How can an antibody grip a surface where exposed greasy side chains, bare backbone and charged groups lie side by side? The site here, on a thioredoxin from Acholeplasmataceae, poses that problem around its Trp-Cys-Gly-Pro-Cys motif and neighbouring loops. All structures and outcomes below are computed, and none has been checked by experiment.

Target: MHEYQGQPIDELVGSGKPVLIQYYADWCGPCQMLKPVLEELSKEITDVTFYRVNIESYRDLAVSAGIQSIPTVVVYKDGKEKVREAGFKPKHLMETWIKANK

Starting antibody Fv: VH: EVQLVESGGGLVQPGGSLRLSCAASGFTLIFYYIHWVRQAPGKGLEWVASILGFNGKSSYADSVKGRFTISADTSKNTAYLQMNSLRAEDTAVYYCARNAGSFTVPDWDKGRYLAYWGQGTLVTVSS VL: DIQMTQSPSSLSASVGDRVTITCRASQSISYYLAWYQQKPGKAPKLLIYSASSLQSGVPSRFSGSRSGTDFTLTISSLQPEDFATYYCQQAYSSVRTFGQGTKVEIK

Predicted starting complex, target first:
Amino acid sequence: MHEYQGQPIDELVGSGKPVLIQYYADWCGPCQMLKPVLEELSKEITDVTFYRVNIESYRDLAVSAGIQSIPTVVVYKDGKEKVREAGFKPKHLMETWIKANK
Amino acid sequence: EVQLVESGGGLVQPGGSLRLSCAASGFTLIFYYIHWVRQAPGKGLEWVASILGFNGKSSYADSVKGRFTISADTSKNTAYLQMNSLRAEDTAVYYCARNAGSFTVPDWDKGRYLAYWGQGTLVTVSS
Amino acid sequence: DIQMTQSPSSLSASVGDRVTITCRASQSISYYLAWYQQKPGKAPKLLIYSASSLQSGVPSRFSGSRSGTDFTLTISSLQPEDFATYYCQQAYSSVRTFGQGTKVEIK
């Protein structure tokens, strides 16, 4: 799973594969719970590129994306946002959701 | 309503041990950081330790490393501070505190700061 | 550890005065600084977070600012209920540190 480094988001989501972005903060407990879930899934679901965005480092990106809560996971397909989900999910529910939307 | 209630303070001899409890209500401990902060009589605040309820990830002030252990029992919604090898300079009121904020706008970036505090429990280390 | 040097250690002021308390970090802590108010026999109360943001329920006469590693708490018009001790705290590191405190006494 990749840590977002400030590159243009249009280039990231336009890479040809579906892209998943987790918005998080370091001191967010549910974000810390979701991190290992997404790290495991990123190794198992290899046709999706996984990113995480620190909202303290990239506040303007989170605001412009309309993020209202953390953690939030956004799935992009064909360079466009397809779906988003807020809150923690256990691995089996997160996996089902990703596979339905990739 | 978020509440934190400390217990387990008292008089103890130097070299002794004591376990403090921080009983939490109004929130689920697994999602939050719990901190211990102490204040010696007539002195300032000193941060002691923190723990994340989910995974037990913890940090300690240098003054207590190797002697104190912070822990959490999420089934009891309670955090603990195990204090071993107590010294006179450990005499203080011990507060437990929870990180501020919610995980939604506008409060989602308050998680580094301490908004909820107990009333404290006194530990006296004296012969 | 990141040291927080707070000054003055105490001050006396009259109701209506502008009060300024300063805190200096031993290294960059970005904007990750809090100010707390503590009255005798009570737990601390969060006033300011992220260097300059007011916590809910805190009167607008309190403000915070940052210049590099120097941080300032200002009370624009001191009120009788502001008699307390004030602490800064860095929240940059997982190992937190407080300043030494500033006792504010009302004349």
């Amino acid at each position: 799973m990749h840590e977002y480094q400030g590159q243009p988001i249009d280039e990231l989501v336009g890479s040809g594969k579906p892209v998943l972005i987790q918005y998080y903060a370091d001191w967010c407990g549910p974000c810390q719970m979701l991190k290992p879930v997404l790290e495991e899934l990123s190794k198992e679901i290899t046709d999706v590129t996984f990113y995480r965005v620190n909202i303290e480092s990239y506040r303007d990106l989170a605001v412009s994306a309309g993020i209202q809560s953390i953690p939030t996971v956004v799935v992009y397909k064909d360079g466009k946002e397809k779906v988003r989900e807020a809150g923690f999910k256990p691995k089996h529910l997160m996996e089902t959701w990703i596979k339905a939307n990739k | 309503e978020v509440q934190l209630v400390e217990s387990g303070g008292g008089l103890v001899q130097p070299g002794g041990s004591l376990r403090l409890s921080c009983a939490a209500s109004g929130f689920t401990l697994i999602f939050y950081y719990i901190h211990w902060v102490r204040q010696a009589p007539g002195k300032g605040l000193e941060w002691v330790a923190s723990i994340l309820g989910f995974n037990g990830k913890s940090s300690y002030a240098d003054s207590v490393k190797g002697r104190f252990t912070i822990s959490a029992d999420t089934s009891k919604n309670t955090a603990y501070l195990q204090m071993n090898s107590l010294r006179a300079e450990d005499t203080a009121v011990y507060y437990c505190a929870r990180n501020a904020g919610s995980f939604t706008v506008p409060d989602w970036d308050k998680g580094r700061y301490l908004a909820y505090w107990g009333q404290g429990t006194l530990v006296t280390v004296s012969s | 550890d990141i040291q927080m040097t707070q000054s003055p250690s105490s001050l006396s002021a009259s109701v209506g005065d502008r009060v300024t308390i300063t805190c200096r970090a031993s290294q960059s802590i970005s904007y990750y600084l809090a100010w707390y108010q503590q009255k005798p026999g009570k737990a601390p109360k969060l006033l300011i977070y992220s260097a300059s943001s007011l916590q809910s329920g805190v009167p607008s006469r309190f403000s915070g600012s940052r210049s590099g590693t120097d941080f300032t708490l200002t009370i624009s018009s001191l009120q009788p209920e502001d008699f307390a001790t004030y602490y800064c705290q860095q929240a940059y590191s997982s190992v937190r540190t407080f300043g030494q405190g500033t006792k504010v006494e009302i004349k």

Numbering runs sequentially along each chain. Antibody residues are marked heavy or light, and unmarked residues belong to the target. Each step edits the best design so far, the incumbent, and is judged against it.

Step 1. Heavy Phe103, in CDR-H3, rests against Cys28, Pro30 and Ile70, and forms a backbone hydrogen bond with Ile70. Briefly, what does heavy Phe103→Asp do to binding?

Result: It is predicted to impair it severely. No reliable docking emerges, probably because burying a carboxylate among nonpolar groups is costly.

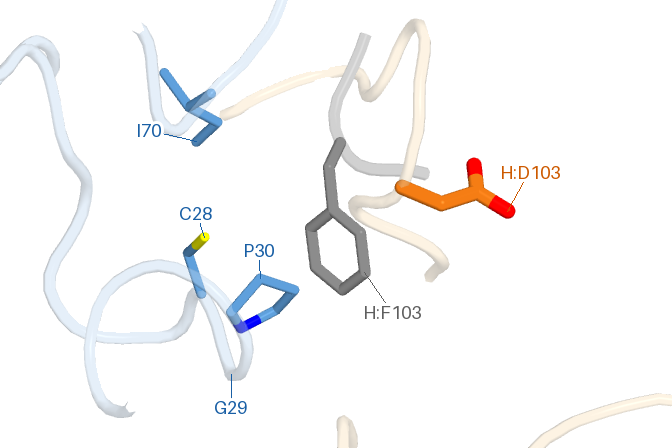
Heavy Phe103→Asp overlaid on the earlier pose near Cys28, Pro30 and Ile70, with the old side chain gray, the new orange and target residues blue. In every panel, a dashed line is a polar contact in that particular model; some don't hold up in repeat predictions, and the text doesn't count them.

Step 2. Heavy Arg112, also in CDR-H3, touches Trp27 and forms a salt bridge with Glu56. Does heavy Phe103→Ser + heavy Arg112→Trp leave binding intact?

Result: No, predicted binding falls sharply, and the antibody's placement becomes uncertain. Losing the ring, the charge or both could be responsible.

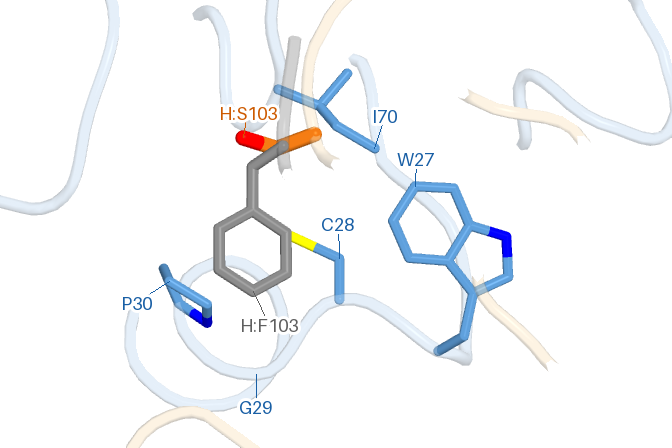
Heavy Phe103→Ser near Trp27, Cys28, Pro30 and Ile70.

Step 3. Heavy Gly111, in CDR-H3, only grazes Trp27. Would you expect heavy Phe103→Leu + heavy Gly111→Val to destabilise the complex?

Result: Yes, it is likely much destabilised, with no dependable pose. Leucine may fill the ring's space poorly, or branched valine may strain the loop.

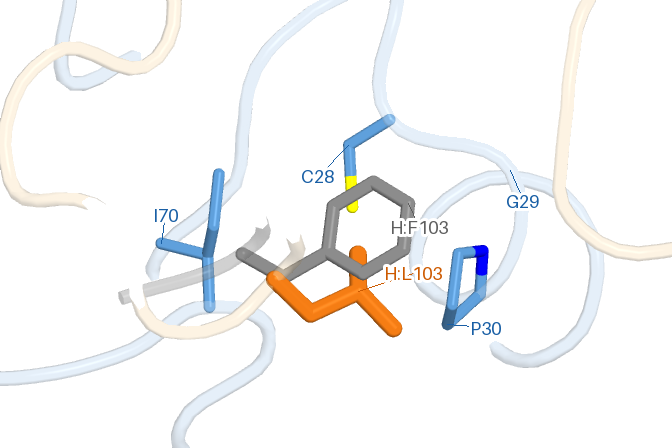
Heavy Phe103→Leu overlaid on the earlier pose near Cys28, Pro30 and Ile70.

Step 4. Heavy Phe31, in CDR-H1, covers Pro30 and Met33 and makes a backbone hydrogen bond with Gly29. How does heavy Phe31→Asn affect binding?

Result: The prediction is weaker binding. Asparagine keeps only the Pro30 contact, suggesting that the ring both covers this greasy helix surface and positions the backbone for its hydrogen bond.

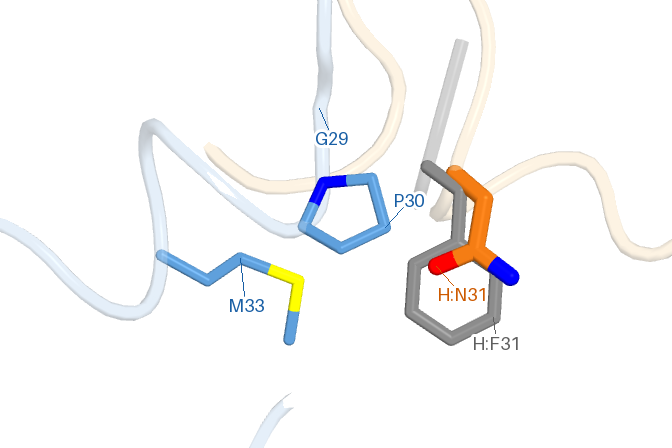
Heavy Phe31→Asn beside Gly29, Pro30 and Met33.

Step 5. Heavy Asn99, at the base of CDR-H3, scarcely reaches Trp27. Does binding survive heavy Asn99→Phe?

Result: Yes, and it is predicted to improve, so this becomes the incumbent. The new ring lies against Trp27, and covering that large indole apparently outweighs the loss of a salt bridge between heavy Asp109 and Arg59.

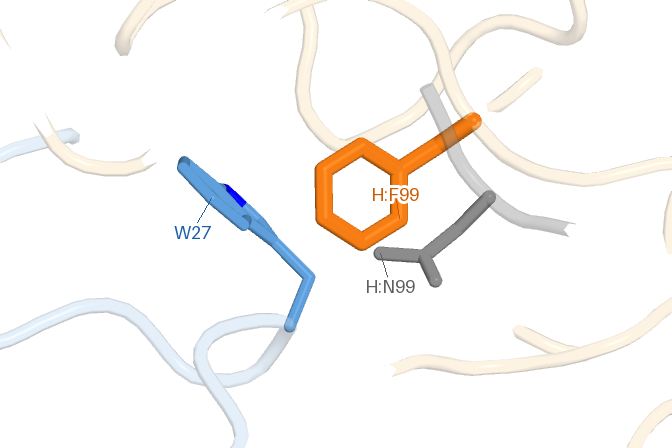
Heavy Asn99→Phe beside Trp27.

Step 6. Heavy Phe103 now touches Trp27 as well as its earlier partners. Would you expect heavy Phe103→Asp to destabilise this complex?

Result: Yes, the modelled loss is again large, with no credible pose. The added packing nearby does not seem to offset a charge in this nonpolar spot.

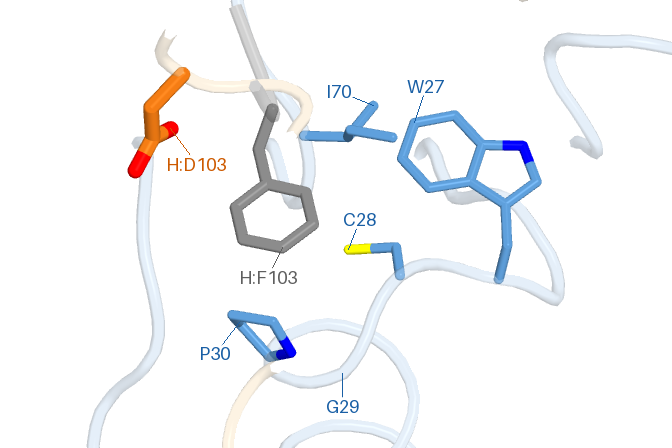
Heavy Phe103→Asp overlaid on the earlier pose near Trp27, Cys28, Pro30 and Ile70.

Step 7. Heavy Arg112 lies against Glu56 and pairs with its charge, while light Tyr31, in CDR-L1, just brushes it. What does heavy Arg112→Gln + light Tyr31→His mean for binding?

Result: Predicted binding is far poorer, and the docking is unresolved. Neutral glutamine cannot form the salt bridge, a plausible cause, though the histidine may contribute.

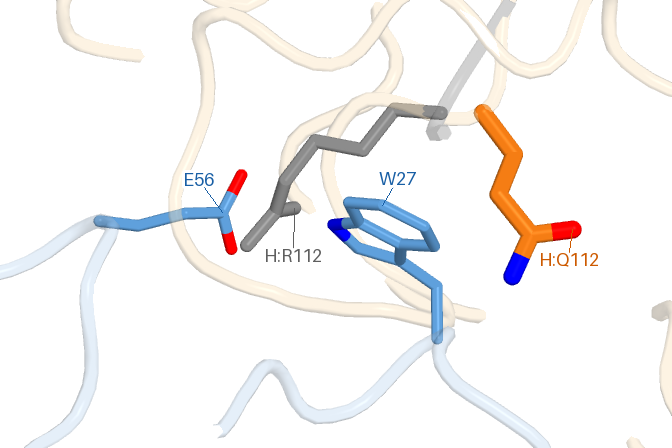
Heavy Arg112→Gln overlaid on the earlier pose near Trp27 and Glu56.

Step 8. Heavy Asp109, in CDR-H3, is now only marginally in contact with Arg59, as light Tyr31 is with Glu56. Does heavy Asp109→Phe + light Tyr31→Arg preserve binding?

Result: Yes, computed binding improves, and both edits enter the incumbent. The phenylalanine meets Ile55 and Arg59, whose hydrocarbon stem and flat tip can suit a ring. Light Arg31 sits near the like charge of Arg59, which looks unfavorable, but neither edit's share is isolated.

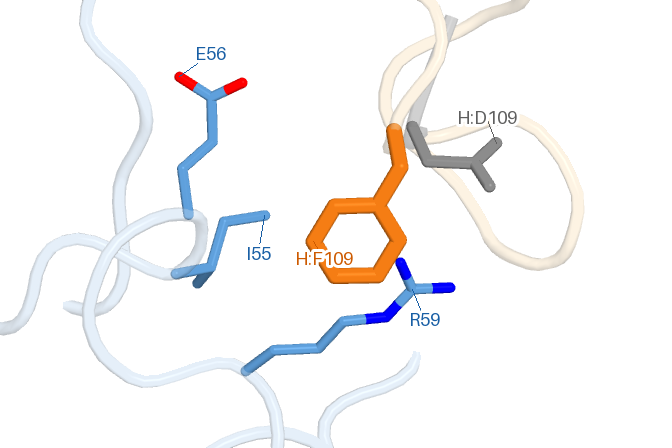
Heavy Asp109→Phe near Ile55, Glu56 and Arg59.

Step 9. Heavy Leu52, in CDR-H2, nestles against Gly29 and Gln32, and heavy Gly111 still skims Trp27. Would you expect heavy Leu52→His + heavy Gly111→Met to destabilise the complex?

Result: Yes, likely by a wide margin, and no trustworthy pose remains. A polar ring may fit leucine's place badly, and methionine may crowd the loop.

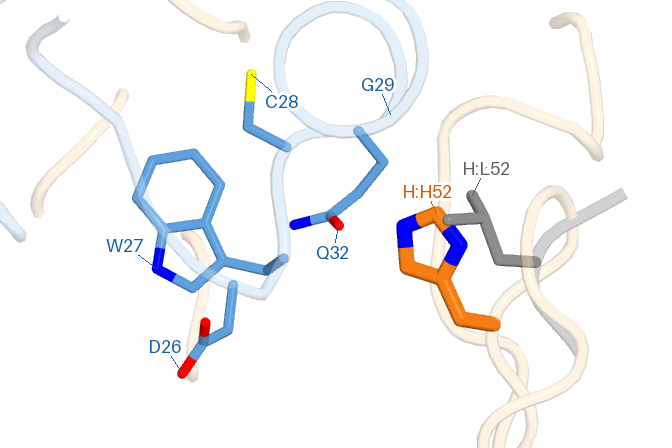
Heavy Leu52→His near Trp27, Gly29 and Gln32.

Step 10. Heavy Leu52 still meets Gly29 and Gln32, and heavy Arg112 still pairs with Glu56. What happens to binding with heavy Leu52→Ser + heavy Arg112→Asn?

Result: It is predicted to drop steeply, leaving the placement in doubt. Short polar side chains probably forfeit both packing and the salt bridge, though the two effects cannot be separated.

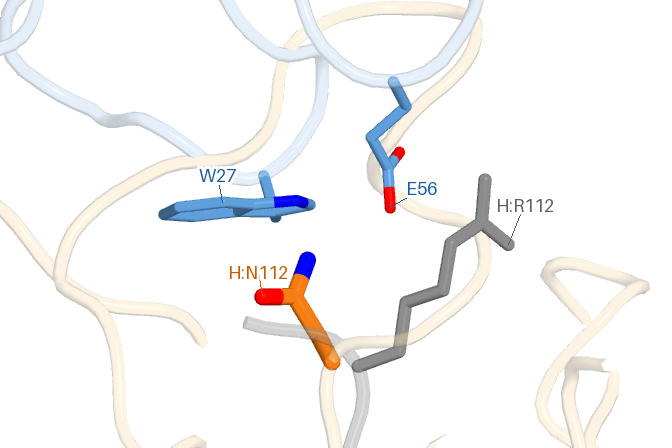
Heavy Arg112→Asn overlaid on the earlier pose near Trp27 and Glu56.

Step 11. Heavy Gly111 has no side chain to offer nearby Trp27. Does heavy Gly111→Met alone leave binding intact?

Result: No, modelled binding weakens. Methionine reaches Trp27, Cys28 and Ile70, while heavy Arg112 gains contact with Trp27 and light Tyr32 with Glu56. However, heavy Phe103 loses Trp27, so the newcomer may be competing for space already well used.

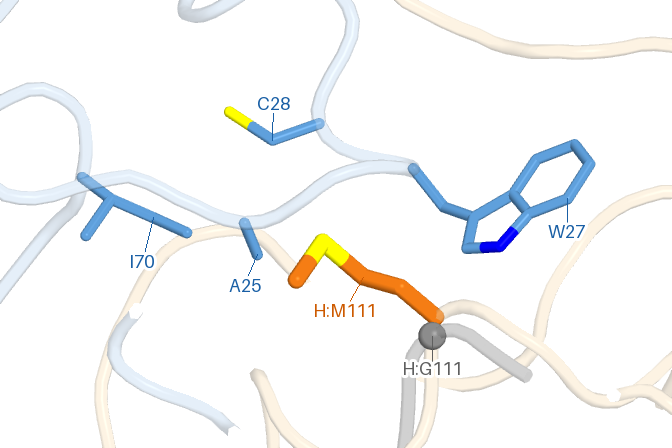
Heavy Gly111→Met among Trp27, Cys28 and Ile70.

Step 12. Heavy Phe109 rests on Ile55 and Arg59, and heavy Gly111 remains at the edge of Trp27. Would you expect heavy Phe109→Tyr + heavy Gly111→Leu to destabilise the complex?

Result: No, stability likely stays about the same, and the incumbent stands. Tyrosine adds Glu56, and leucine meets Trp27 and Cys28. Heavy Arg112 gains a salt bridge with Asp26 and, along with light Ser94, touches Trp27. Heavy Phe103 again loses Trp27, so gains and losses may cancel.

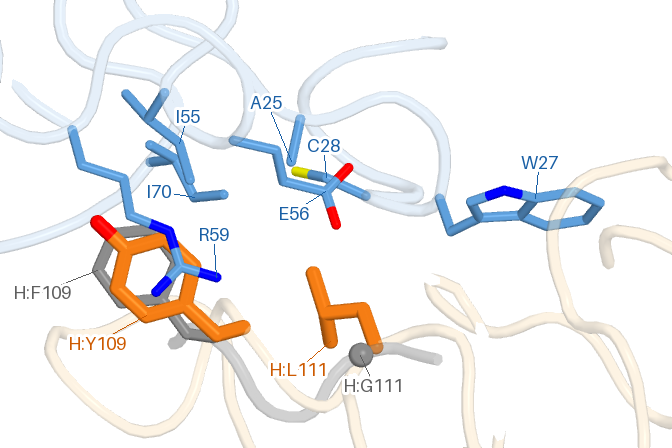
Heavy Phe109→Tyr + heavy Gly111→Leu near Trp27, Cys28, Ile55, Glu56 and Arg59.

Step 13. Heavy Phe54, in CDR-H2, leans on Gln32 and Met33. Briefly, how does binding respond to heavy Phe54→Ala?

Result: It is predicted to improve, giving a new incumbent. Alanine touches Gly29 and Met33, and heavy Asn55 takes over Gln32. Removing the ring probably lets the loop settle closer to the helix.

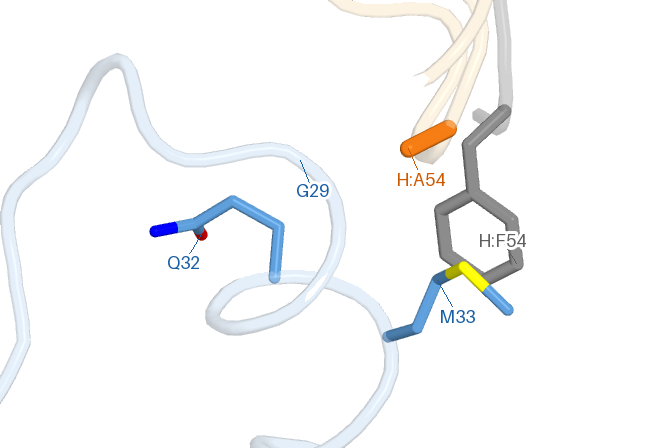
Heavy Phe54→Ala beside Gly29, Gln32 and Met33.

Step 14. Heavy Thr104, in CDR-H3, sits against Ser69. Does binding hold up under heavy Thr104→Ser?

Result: Yes, the prediction is essentially unchanged, and the edit is not kept. Serine retains the contact, so threonine's methyl seems to add little.

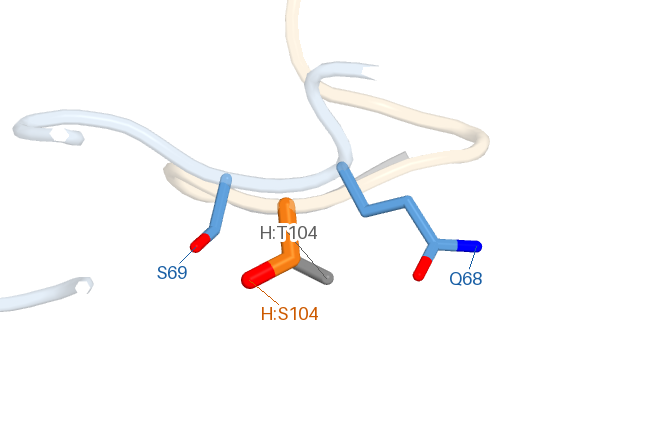
Heavy Thr104→Ser beside Gln68 and Ser69.

Step 15. Heavy Ser102, in CDR-H3, has only a glancing contact with Trp27. Would you expect heavy Ser102→Asn to destabilise the complex?

Result: No, stability likely stays much the same, and the incumbent remains. Asparagine is just as peripheral, which presumably explains the indifference.

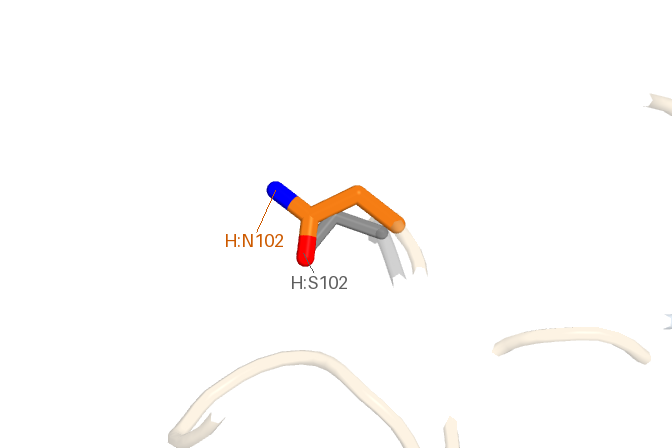
Heavy Ser102→Asn, with no target residue close enough to draw.

Step 16. Heavy Phe103 contacts Trp27, Cys28, Pro30 and Ile70. What does heavy Phe103→Met do to binding?

Result: It is predicted to impair it. Methionine keeps Cys28, Ile70 and the backbone hydrogen bond but misses Trp27 and Pro30, and heavy Phe109 loses a contact with Glu56. Greasiness alone seems insufficient without the ring's breadth.

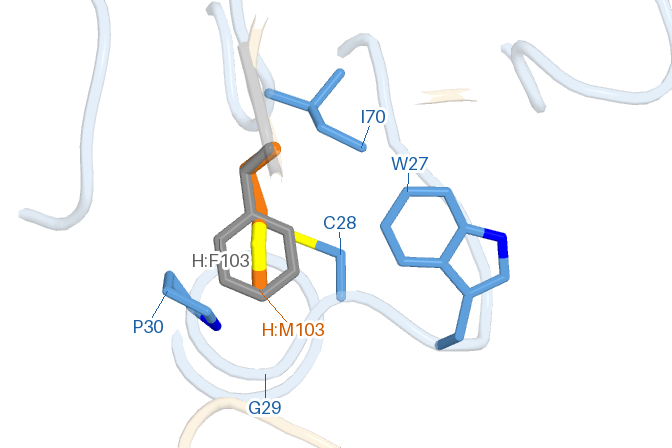
Heavy Phe103→Met among Trp27, Cys28, Pro30 and Ile70.

The best design is the incumbent from step 13, carrying heavy Phe54→Ala + heavy Asn99→Phe + heavy Asp109→Phe + light Tyr31→Arg. It is predicted to bind far better than the start, with a confidently modelled interface.

Final design: VH: EVQLVESGGGLVQPGGSLRLSCAASGFTLIFYYIHWVRQAPGKGLEWVASILGANGKSSYADSVKGRFTISADTSKNTAYLQMNSLRAEDTAVYYCARFAGSFTVPDWFKGRYLAYWGQGTLVTVSS VL: DIQMTQSPSSLSASVGDRVTITCRASQSISRYLAWYQQKPGKAPKLLIYSASSLQSGVPSRFSGSRSGTDFTLTISSLQPEDFATYYCQQAYSSVRTFGQGTKVEIK

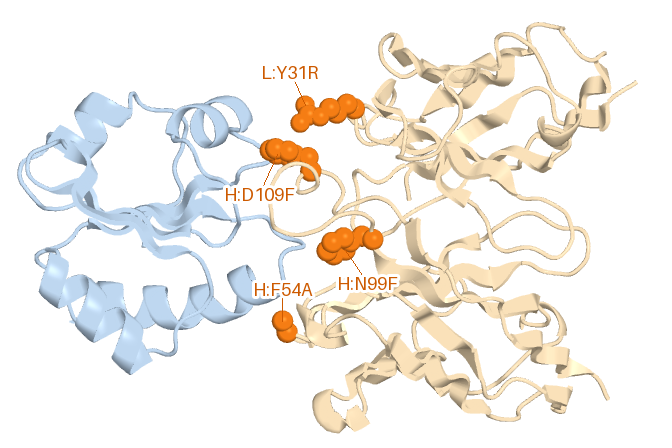
The final complex, with the target pale blue, the binder pale orange and side chains that differ from the start as orange spheres.

What does this target want? The predictions favor aromatic rings over its nonpolar surface: heavy Phe103 across Trp27, Cys28, Pro30 and Ile70, heavy Phe99 on Trp27, and heavy Phe31 on Pro30 and Met33. They also favor a small side chain at heavy 54. A ring at heavy 109 appears to suit Ile55 and Arg59, and heavy Leu52 and the salt bridge from heavy Arg112 to Glu56 look worth keeping, though these were only changed alongside other edits. Heavy Tyr33 on Trp27, heavy Trp108 on Ile55 and the Ile67–Ile70 loop, and the backbone bond from heavy Val105 to Gln68 persist but go untested.

Heavy 102 and 104 tolerate the small polar swaps tried. The predictions argue against replacing the rings at heavy 103 and 31, above all with a charge at 103, and they show no benefit from bulk at heavy 111, where extra contacts come as heavy Phe103 loses its hold on Trp27.